# Substitutions in a minibinder against a DUF6968 protein

The target is a DUF6968 domain-containing protein from Nitrobacteraceae.

Target sequence: MEEFMARTLMVQAKDNSQRVDVQIFPPKAGKSSWECAWQIKWPDRTRANSAHGVDSVQALLHAMQMVGSELYTSQEHRSGLLTWKEGYSGYGFPVPARIRDLLLRDDARFL

Starting minibinder: MLSEEELELLEKILTELDEKGFSSEEIYEKAKERFKKVYPNTSEFAAYEKINDYIIYAYLYYYDNQ

Here is the predicted structure of the unmutated complex.
Amino acid sequence: MEEFMARTLMVQAKDNSQRVDVQIFPPKAGKSSWECAWQIKWPDRTRANSAHGVDSVQALLHAMQMVGSELYTSQEHRSGLLTWKEGYSGYGFPVPARIRDLLLRDDARFL
Amino acid sequence: MLSEEELELLEKILTELDEKGFSSEEIYEKAKERFKKVYPNTSEFAAYEKINDYIIYAYLYYYDNQ
Repeated sequence: MEEFMARTLMVQAKDNSQRVDVQIFPPKAGKSSWECAWQIKWPDRTRANSAHGVDSVQALLHAMQMVGSELYTSQEHRSGLLTWKEGYSGYGFPVPARIRDLLLRDDARFL
Repeated sequence: MLSEEELELLEKILTELDEKGFSSEEIYEKAKERFKKVYPNTSEFAAYEKINDYIIYAYLYYYDNQ
């Protein structure tokens, strides 16, 4: 399995930090649309789905937006326990315009 | 951004398609076709943008009701 589009985030638990592993897989052409699969491995669950688009770029963008939306609507985010990078407020994934209001400061500034 | 009318249309379309057991690729293609029948000036690119927006909107609604 190629490990090329991945990001590790952290969830602060009572006594430790636990990993959250995000993976976006290479877009592939289907019969009628491009498909871009993704997964988020939380410490207690795995979330996975696919995005679709007219080409690989749209499918990829939609997959990233689905991941961003998953992170920003998670209980881990709402509880303030989810972090990605020291000094960066956000997770580095875009979201659809409808929910830009959810973005933390640095995601809102740069994405 | 989806209007309220577009949201209602996509909800109807995708609920009906989901009941038929299609693959995700088939659902997107059929939803695009049905959406463009109501809004014929919509490009394929824009149709997939609106379908993606709806799918994420539906996900948010689920979390707001938990």

Every structure and outcome here comes from computing and comparing models of the complex, and none is measured.

## Round 1: E44→P

Binder E44, in helix 3, only grazes target V54. Does E44→P render the binder less effective in the prediction?

Yes, far less effective, and no reliable pose emerges. Proline lacks a backbone NH and probably disturbs the helix. The starting design remains the running best.

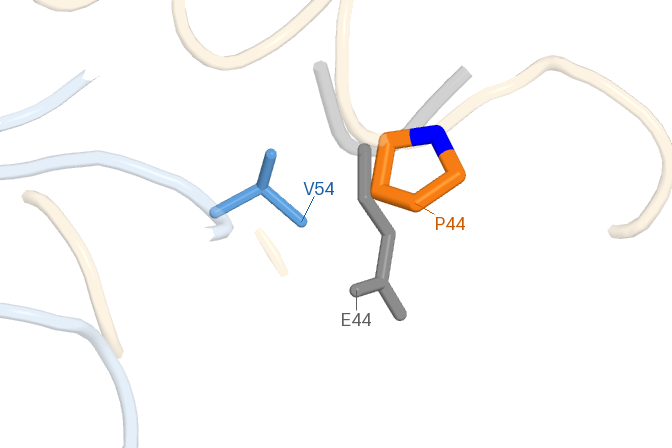
E44→P near target V54, with the old side chain gray, the new one orange and the target blue. Dashes in these pictures mark polar contacts in a single prediction; only those that persist from model to model count as bonds in the text.

## Round 2: E44→Q + E49→F

Binder E44 skims target V54, while E49 hydrogen-bonds to target Q58 and H62. Is this variant predicted to gain or lose affinity?

It is predicted to lose a great deal, and its placement is uncertain. Phenylalanine cannot make E49's hydrogen bonds, though either substitution could be responsible.

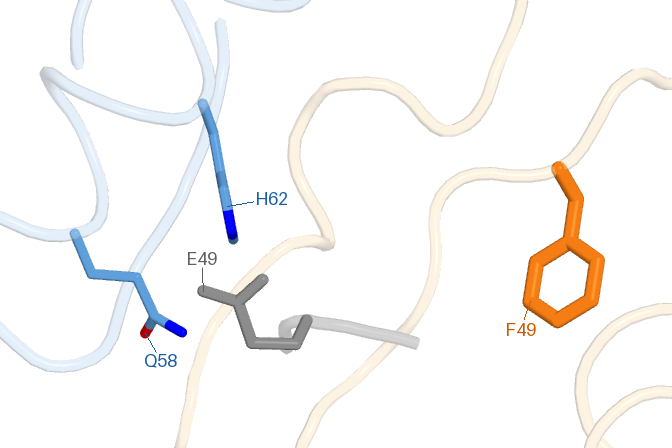
E49→F, overlaid on the earlier pose, beside target Q58 and H62.

## Round 3: F45→Y + Y59→K + L60→V

Binder F45 rests against target V54 and Q58, Y59 brushes target R47, E70 and T73, and L60 contacts target T73 and I99. What's the likely effect of replacing all three?

A gain in binding is predicted, making this the running best. Y45 and V60 keep their predecessors' partners, while K59 sits near the like-charged target R47. These contacts do not explain the gain.

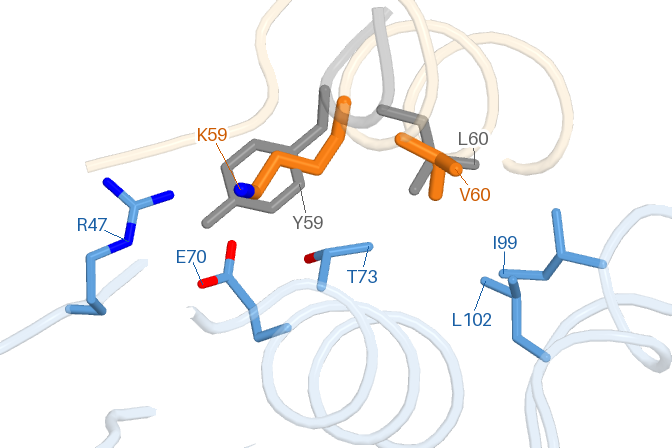
Y59→K + L60→V among target R47, E70, T73 and I99.

## Round 4: Y45→F

Binder Y45 lies against target V54 and Q58, its backbone hydrogen-bonded to Q58. Does restoring phenylalanine weaken predicted binding?

No, it is about equally effective, and the running best keeps Y45. The contacts are unchanged, so the hydroxyl seems dispensable, and round 3's gain probably comes from Y59→K, L60→V or both.

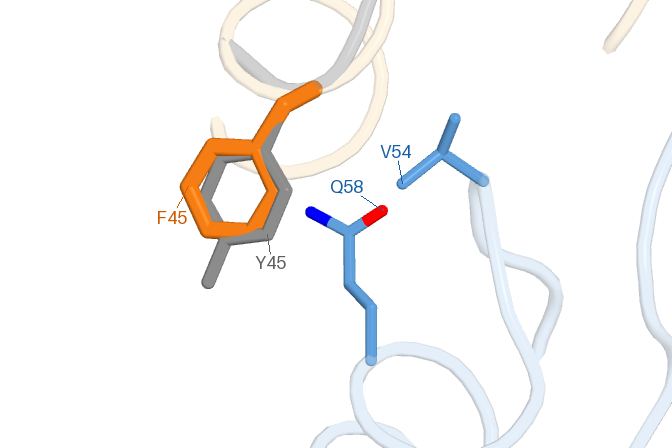
Y45→F beside target V54 and Q58.

## Round 5: M1→L + D53→Y + I56→V

Binder M1 grazes target A97 and R98, D53 forms a salt bridge with R98, and I56 nestles against target Q65, M66 and P96. Should we expect affinity to rise or fall?

It is predicted to fall sharply. L1 remains peripheral, Y53 leans on target P96 and R98 without the salt bridge, and V56 keeps only P96. Lost charge pairing and reduced packing may both contribute.

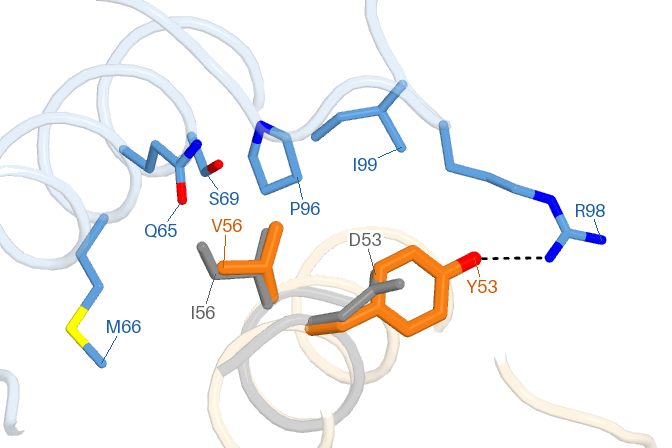
D53→Y + I56→V near target Q65, M66, P96 and R98.

## Round 6: Y48→N + E49→S

Binder Y48 covers target S33, H52, G53 and V54, and E49 bonds to target Q58 and H62. What's the likely effect of this pair?

Likely a loss in predicted binding. N48 retains only target G53, and S49 scarcely reaches Q58 and H62. Both replacements may be too small to span the gap.

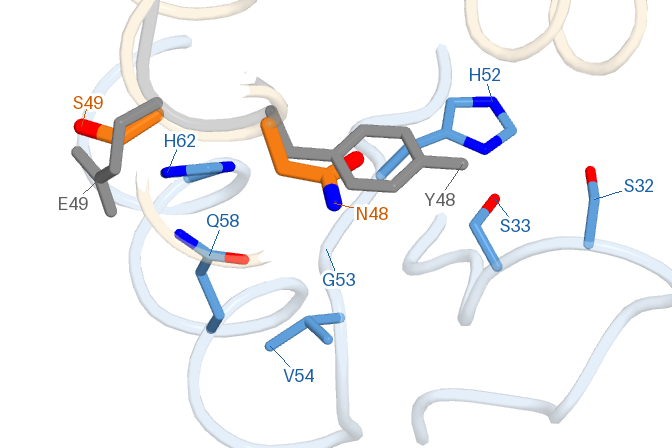
Y48→N + E49→S with target S33, H52, G53, V54, Q58 and H62.

## Round 7: E49→D + N52→F

Binder E49 hydrogen-bonds to target Q58 and H62, while N52 touches H62 and bonds to target Q65. Do these substitutions make the modelled binder less effective?

No, it is about as effective, and the running best stands. D49 loses the hydrogen bonds, while F52 spreads over target H62, Q65, M66 and P96. The added packing may offset the lost polar contacts.

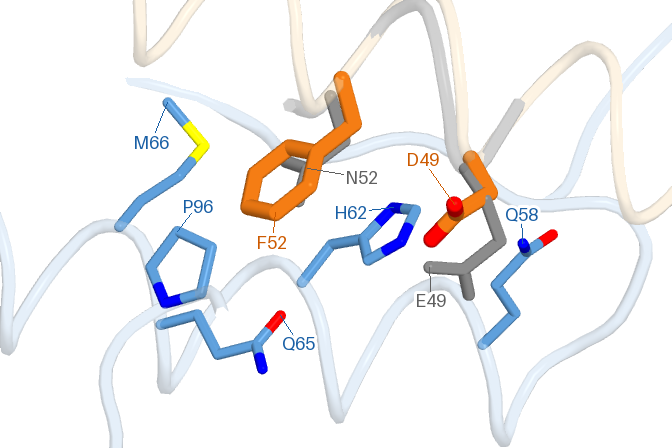
E49→D + N52→F near target Q58, H62, Q65, M66 and P96.

## Round 8: E25→Y + Y45→S

Binder E25, in helix 2, hydrogen-bonds to the target's K31–S33 loop, and Y45 meets target V54 and Q58. Is the variant expected to gain or lose affinity?

It is expected to lose heavily. The binder adopts a different pose, with Y25 by target Y72, H77, R78 and L102, and S45 bonded to target R47. One or both original side chains probably help set its orientation.

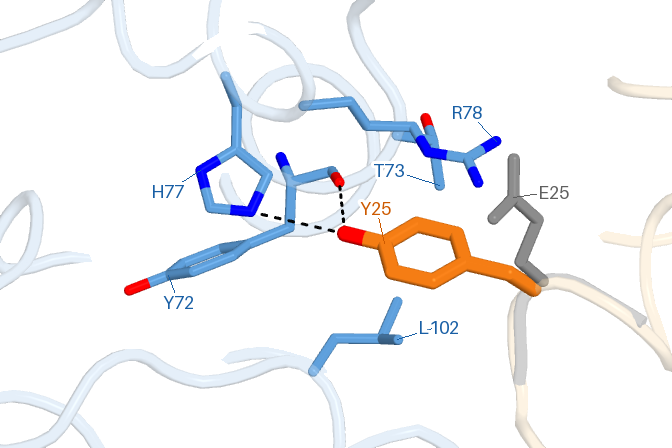
E25→Y by target Y72, H77, R78 and L102, with the old binder overlaid on the variant's pose.

## Round 9: A46→L

Binder A46, in helix 3, has no consistent contact with the target. What's the likely effect of leucine here?

Likely no real change. L46 finds no steady partner either, which presumably explains the result, and it is not carried forward.

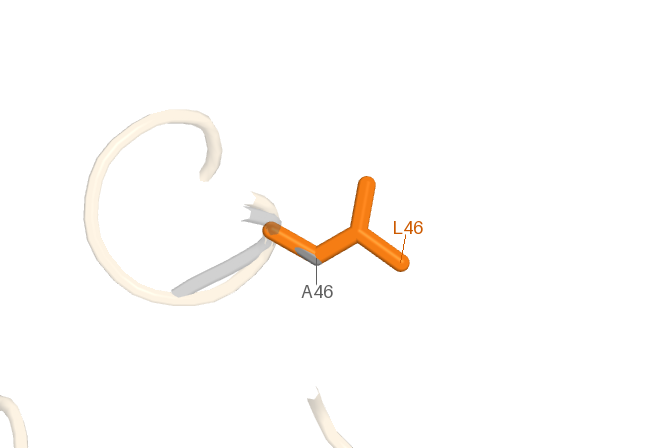
A46→L, with no target residue near enough to draw.

## Round 10: S24→Y

Binder S24, in helix 2, hydrogen-bonds to target H52. Does S24→Y weaken predicted binding?

Yes, greatly. Y24 only brushes target N49 and H52, and neighbouring binder E25 loses hydrogen bonds to target S32 and S33. The bulky ring probably unsettles helix 2 against that loop.

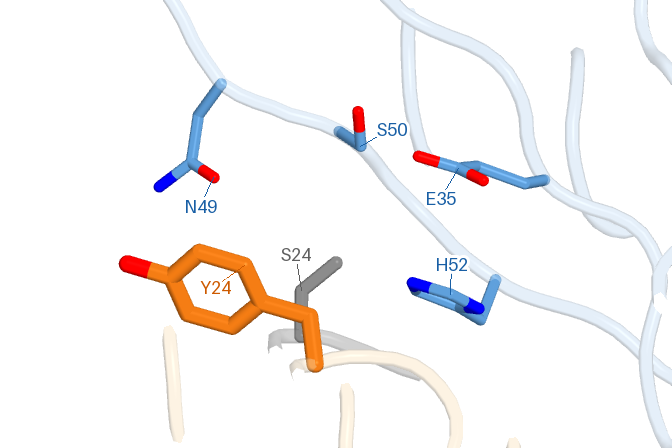
S24→Y beside target E35, N49, S50 and H52.

## Round 11: D64→R

Binder D64 pairs with target R78 in the starting design but has no steady partner in the running best. Does reversing its charge raise or lower the predicted affinity?

The predicted affinity rises, and the variant becomes the running best. R64 forms a salt bridge with target D101, and the backbone of binder Y63 gains a hydrogen bond to target R78. A long, positive side chain apparently suits the acidic D101.

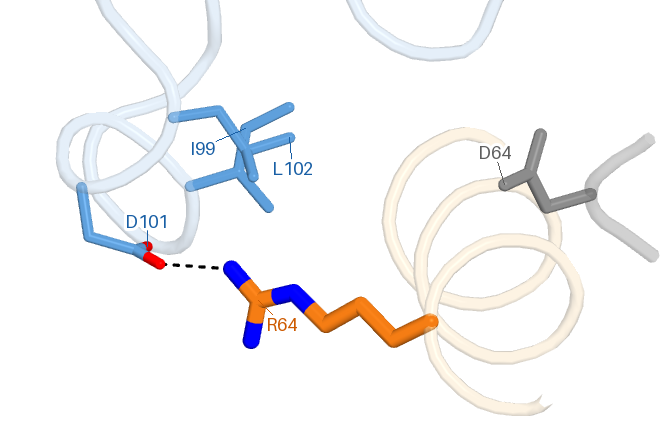
D64→R near target I99, D101 and L102, with the old binder overlaid on the variant's pose.

## Round 12: Y45→F + N52→H

Binder Y45 contacts target V54 and Q58, while N52 lies against target H62 and bonds to Q65. What's the likely effect of changing both?

A gain in binding is predicted, and both enter the running best. Each position keeps its partners, but binder D53, I56 and Y63 add contacts with target R98, S69 and Y72, respectively, while some others lapse. Since Y45→F alone is neutral in round 4, histidine is the likelier cause, perhaps by adjusting how helix 3 sits.

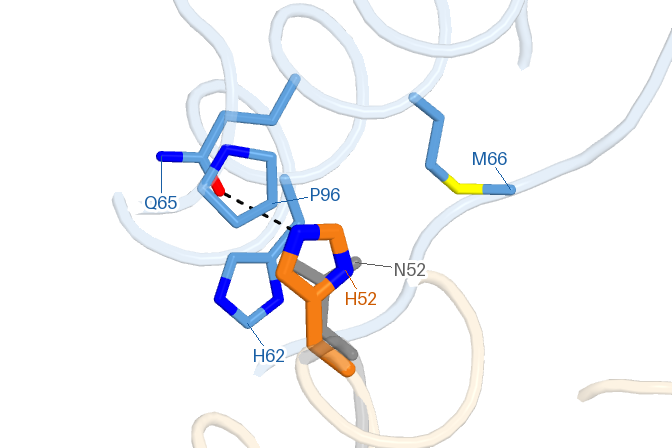
N52→H among target H62, Q65, M66 and P96.

## Round 13: E49→L

Binder E49 still hydrogen-bonds to target Q58 and H62. Does leucine render the modelled binder less effective?

Yes, less effective. L49 makes only glancing contact with either residue, suggesting that this site favors a side chain able to form hydrogen bonds.

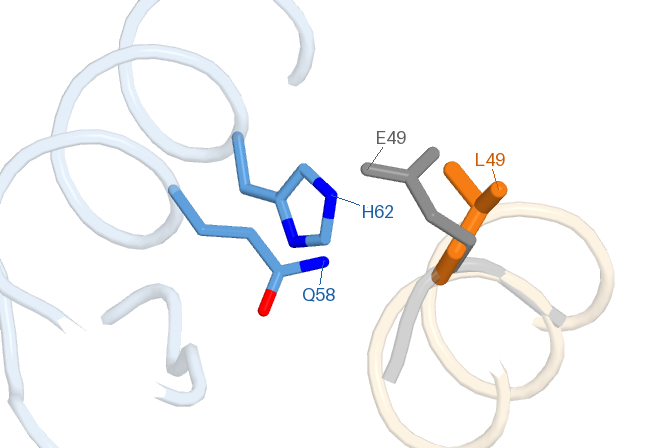
E49→L beside target Q58 and H62.

## Round 14: I56→T + Y57→S

Binder I56 fits against target M66, S69, P96 and I99, and Y57 lies along target R98. Is the computed affinity likely to rise or fall?

It is predicted to fall. T56 keeps only target M66 and P96, while S57 bonds to target R98 and touches I99. Binder D53 and K59 lose their salt bridges to target R98 and E70, which may compound the reduced hydrophobic packing.

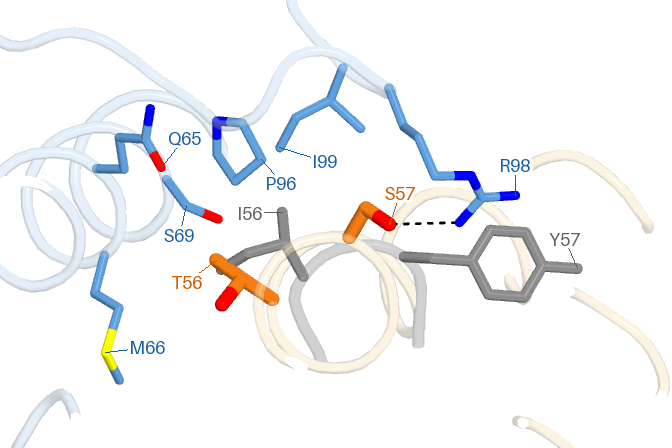
I56→T + Y57→S with target M66, S69, P96, R98 and I99.

## Round 15: S24→K + H52→F + V60→L

Binder S24 bonds to target H52, the binder's own H52 engages target H62 and Q65, and V60 touches target I99. What's the likely effect of this trio?

Likely a large loss in modelled binding. K24 bonds to target N49 instead, and binder E25 and Y48 lose their packing against target H52. F52 adds target M66 and P96 but drops the Q65 hydrogen bond, and L60 adds target R98. Round 10 makes position 24 a suspect, though nothing here isolates it.

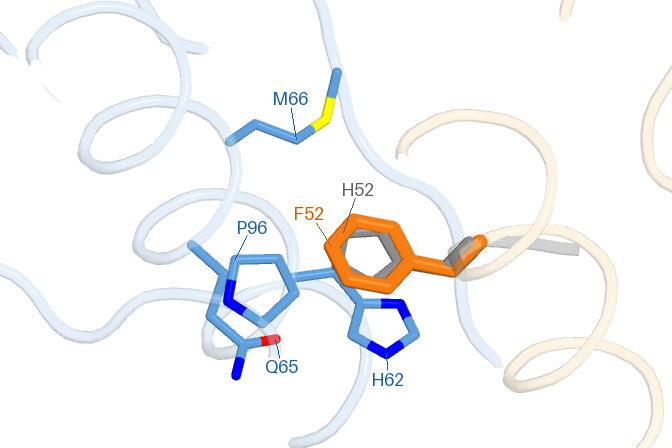
Binder H52→F among target H62, Q65, M66 and P96.

## Round 16: F45→L + E49→L

Binder F45 contacts target V54 and Q58, and E49 bonds to target Q58 and H62. Do two leucines weaken predicted binding?

Yes, severely. L45 keeps only target V54, and L49 hardly reaches Q58 or H62. The loss exceeds that of E49→L alone, suggesting that the ring at position 45 helps hold target Q58.

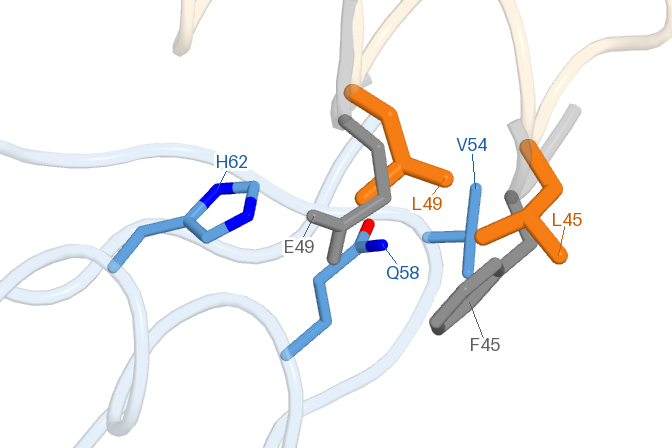
F45→L + E49→L near target V54, Q58 and H62.

## Round 17: Y28→F + Y63→R

Binder Y28 leans on target H52, while Y63 bonds to the backbone of target Y72 and lies against T73, R78 and L102. Is this variant predicted to gain or lose affinity?

A large loss is expected. F28 still touches target H52, though binder E25 and Y48 no longer rest against it. R63 pairs with target E70 and bonds to T73, but approaches the positive R47. The new salt bridge apparently cannot make up for the lost contacts.

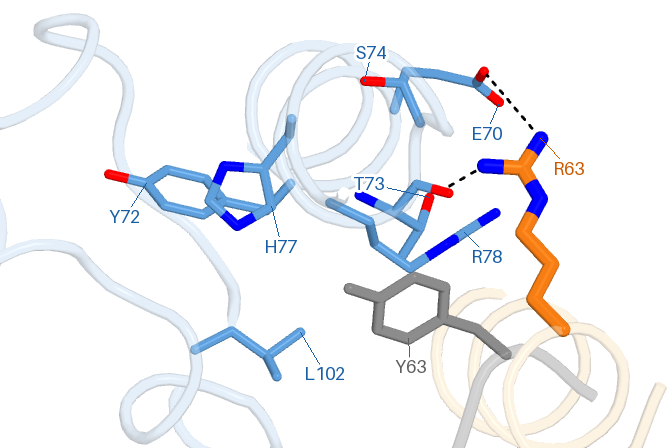
Y63→R with target E70, Y72, T73, R78 and L102.

## Round 18: E49→Q + Y63→P + R64→F

Binder E49 bonds to target Q58 and H62, Y63 engages target Y72, T73, R78 and L102, and R64 pairs with target D101. What's the likely effect of these substitutions?

Likely a large loss in predicted binding. Q49 bonds only to target H62, and neither P63 nor F64 finds a steady partner. The pose shifts, and binder D53 loses its salt bridge to target R98. Proline may also distort the end of helix 3.

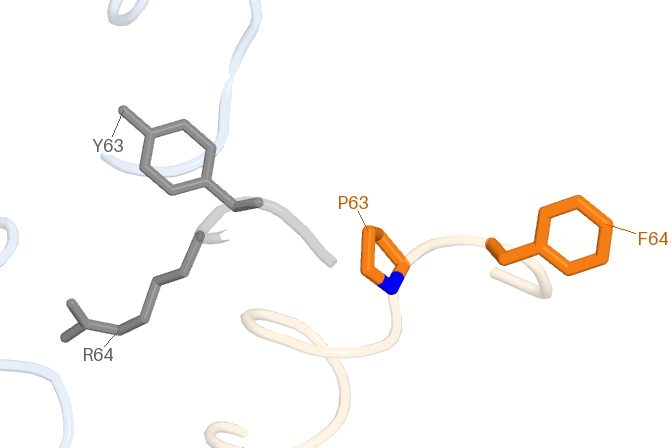
Y63→P + R64→F, with the old binder overlaid on the variant's pose and no target residue near enough to draw.

## The final design

The overall best comes from round 12. It carries N52→H + Y59→K + L60→V + D64→R and is predicted to bind far better than the start, with a confidently modelled interface.

Final sequence: MLSEEELELLEKILTELDEKGFSSEEIYEKAKERFKKVYPNTSEFAAYEKIHDYIIYAKVYYYRNQ

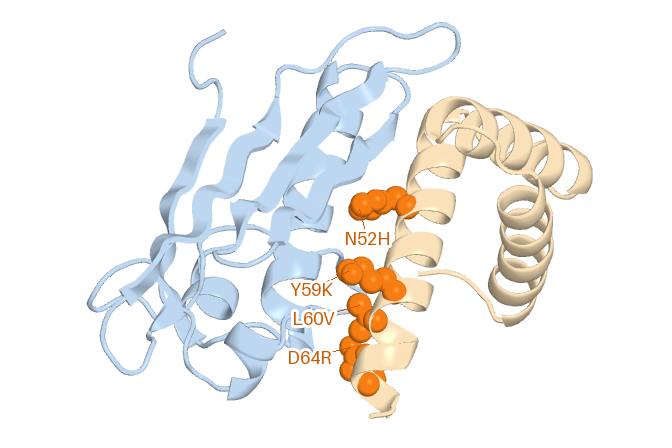
The final complex, with the target pale blue, the binder pale orange and side chains that differ from the start as orange spheres.

## What this target wants from a binder

On binder helix 2, the predictions favor a small hydrogen-bonding residue at 24, facing target H52, and glutamate at 25, holding the target's K31–S33 loop.

On helix 3, they favor aromatic rings at 45 and 48 around target V54, glutamate at 49 for target Q58 and H62, and histidine at 52 for target H62 and Q65. Farther along, the best model pairs D53 with target R98, sets hydrophobic I56 against target M66, P96 and I99, and keeps tyrosines at 57 and 63. A positive R64 facing target D101 helps on its own, whereas support for K59, V60 and many retained residues comes only from combined substitutions.

The predictions argue against proline in helix 3, bulk at 24 and leucine at 49, and against combinations that shrink the packing side chains at binder positions 45, 48 or 56.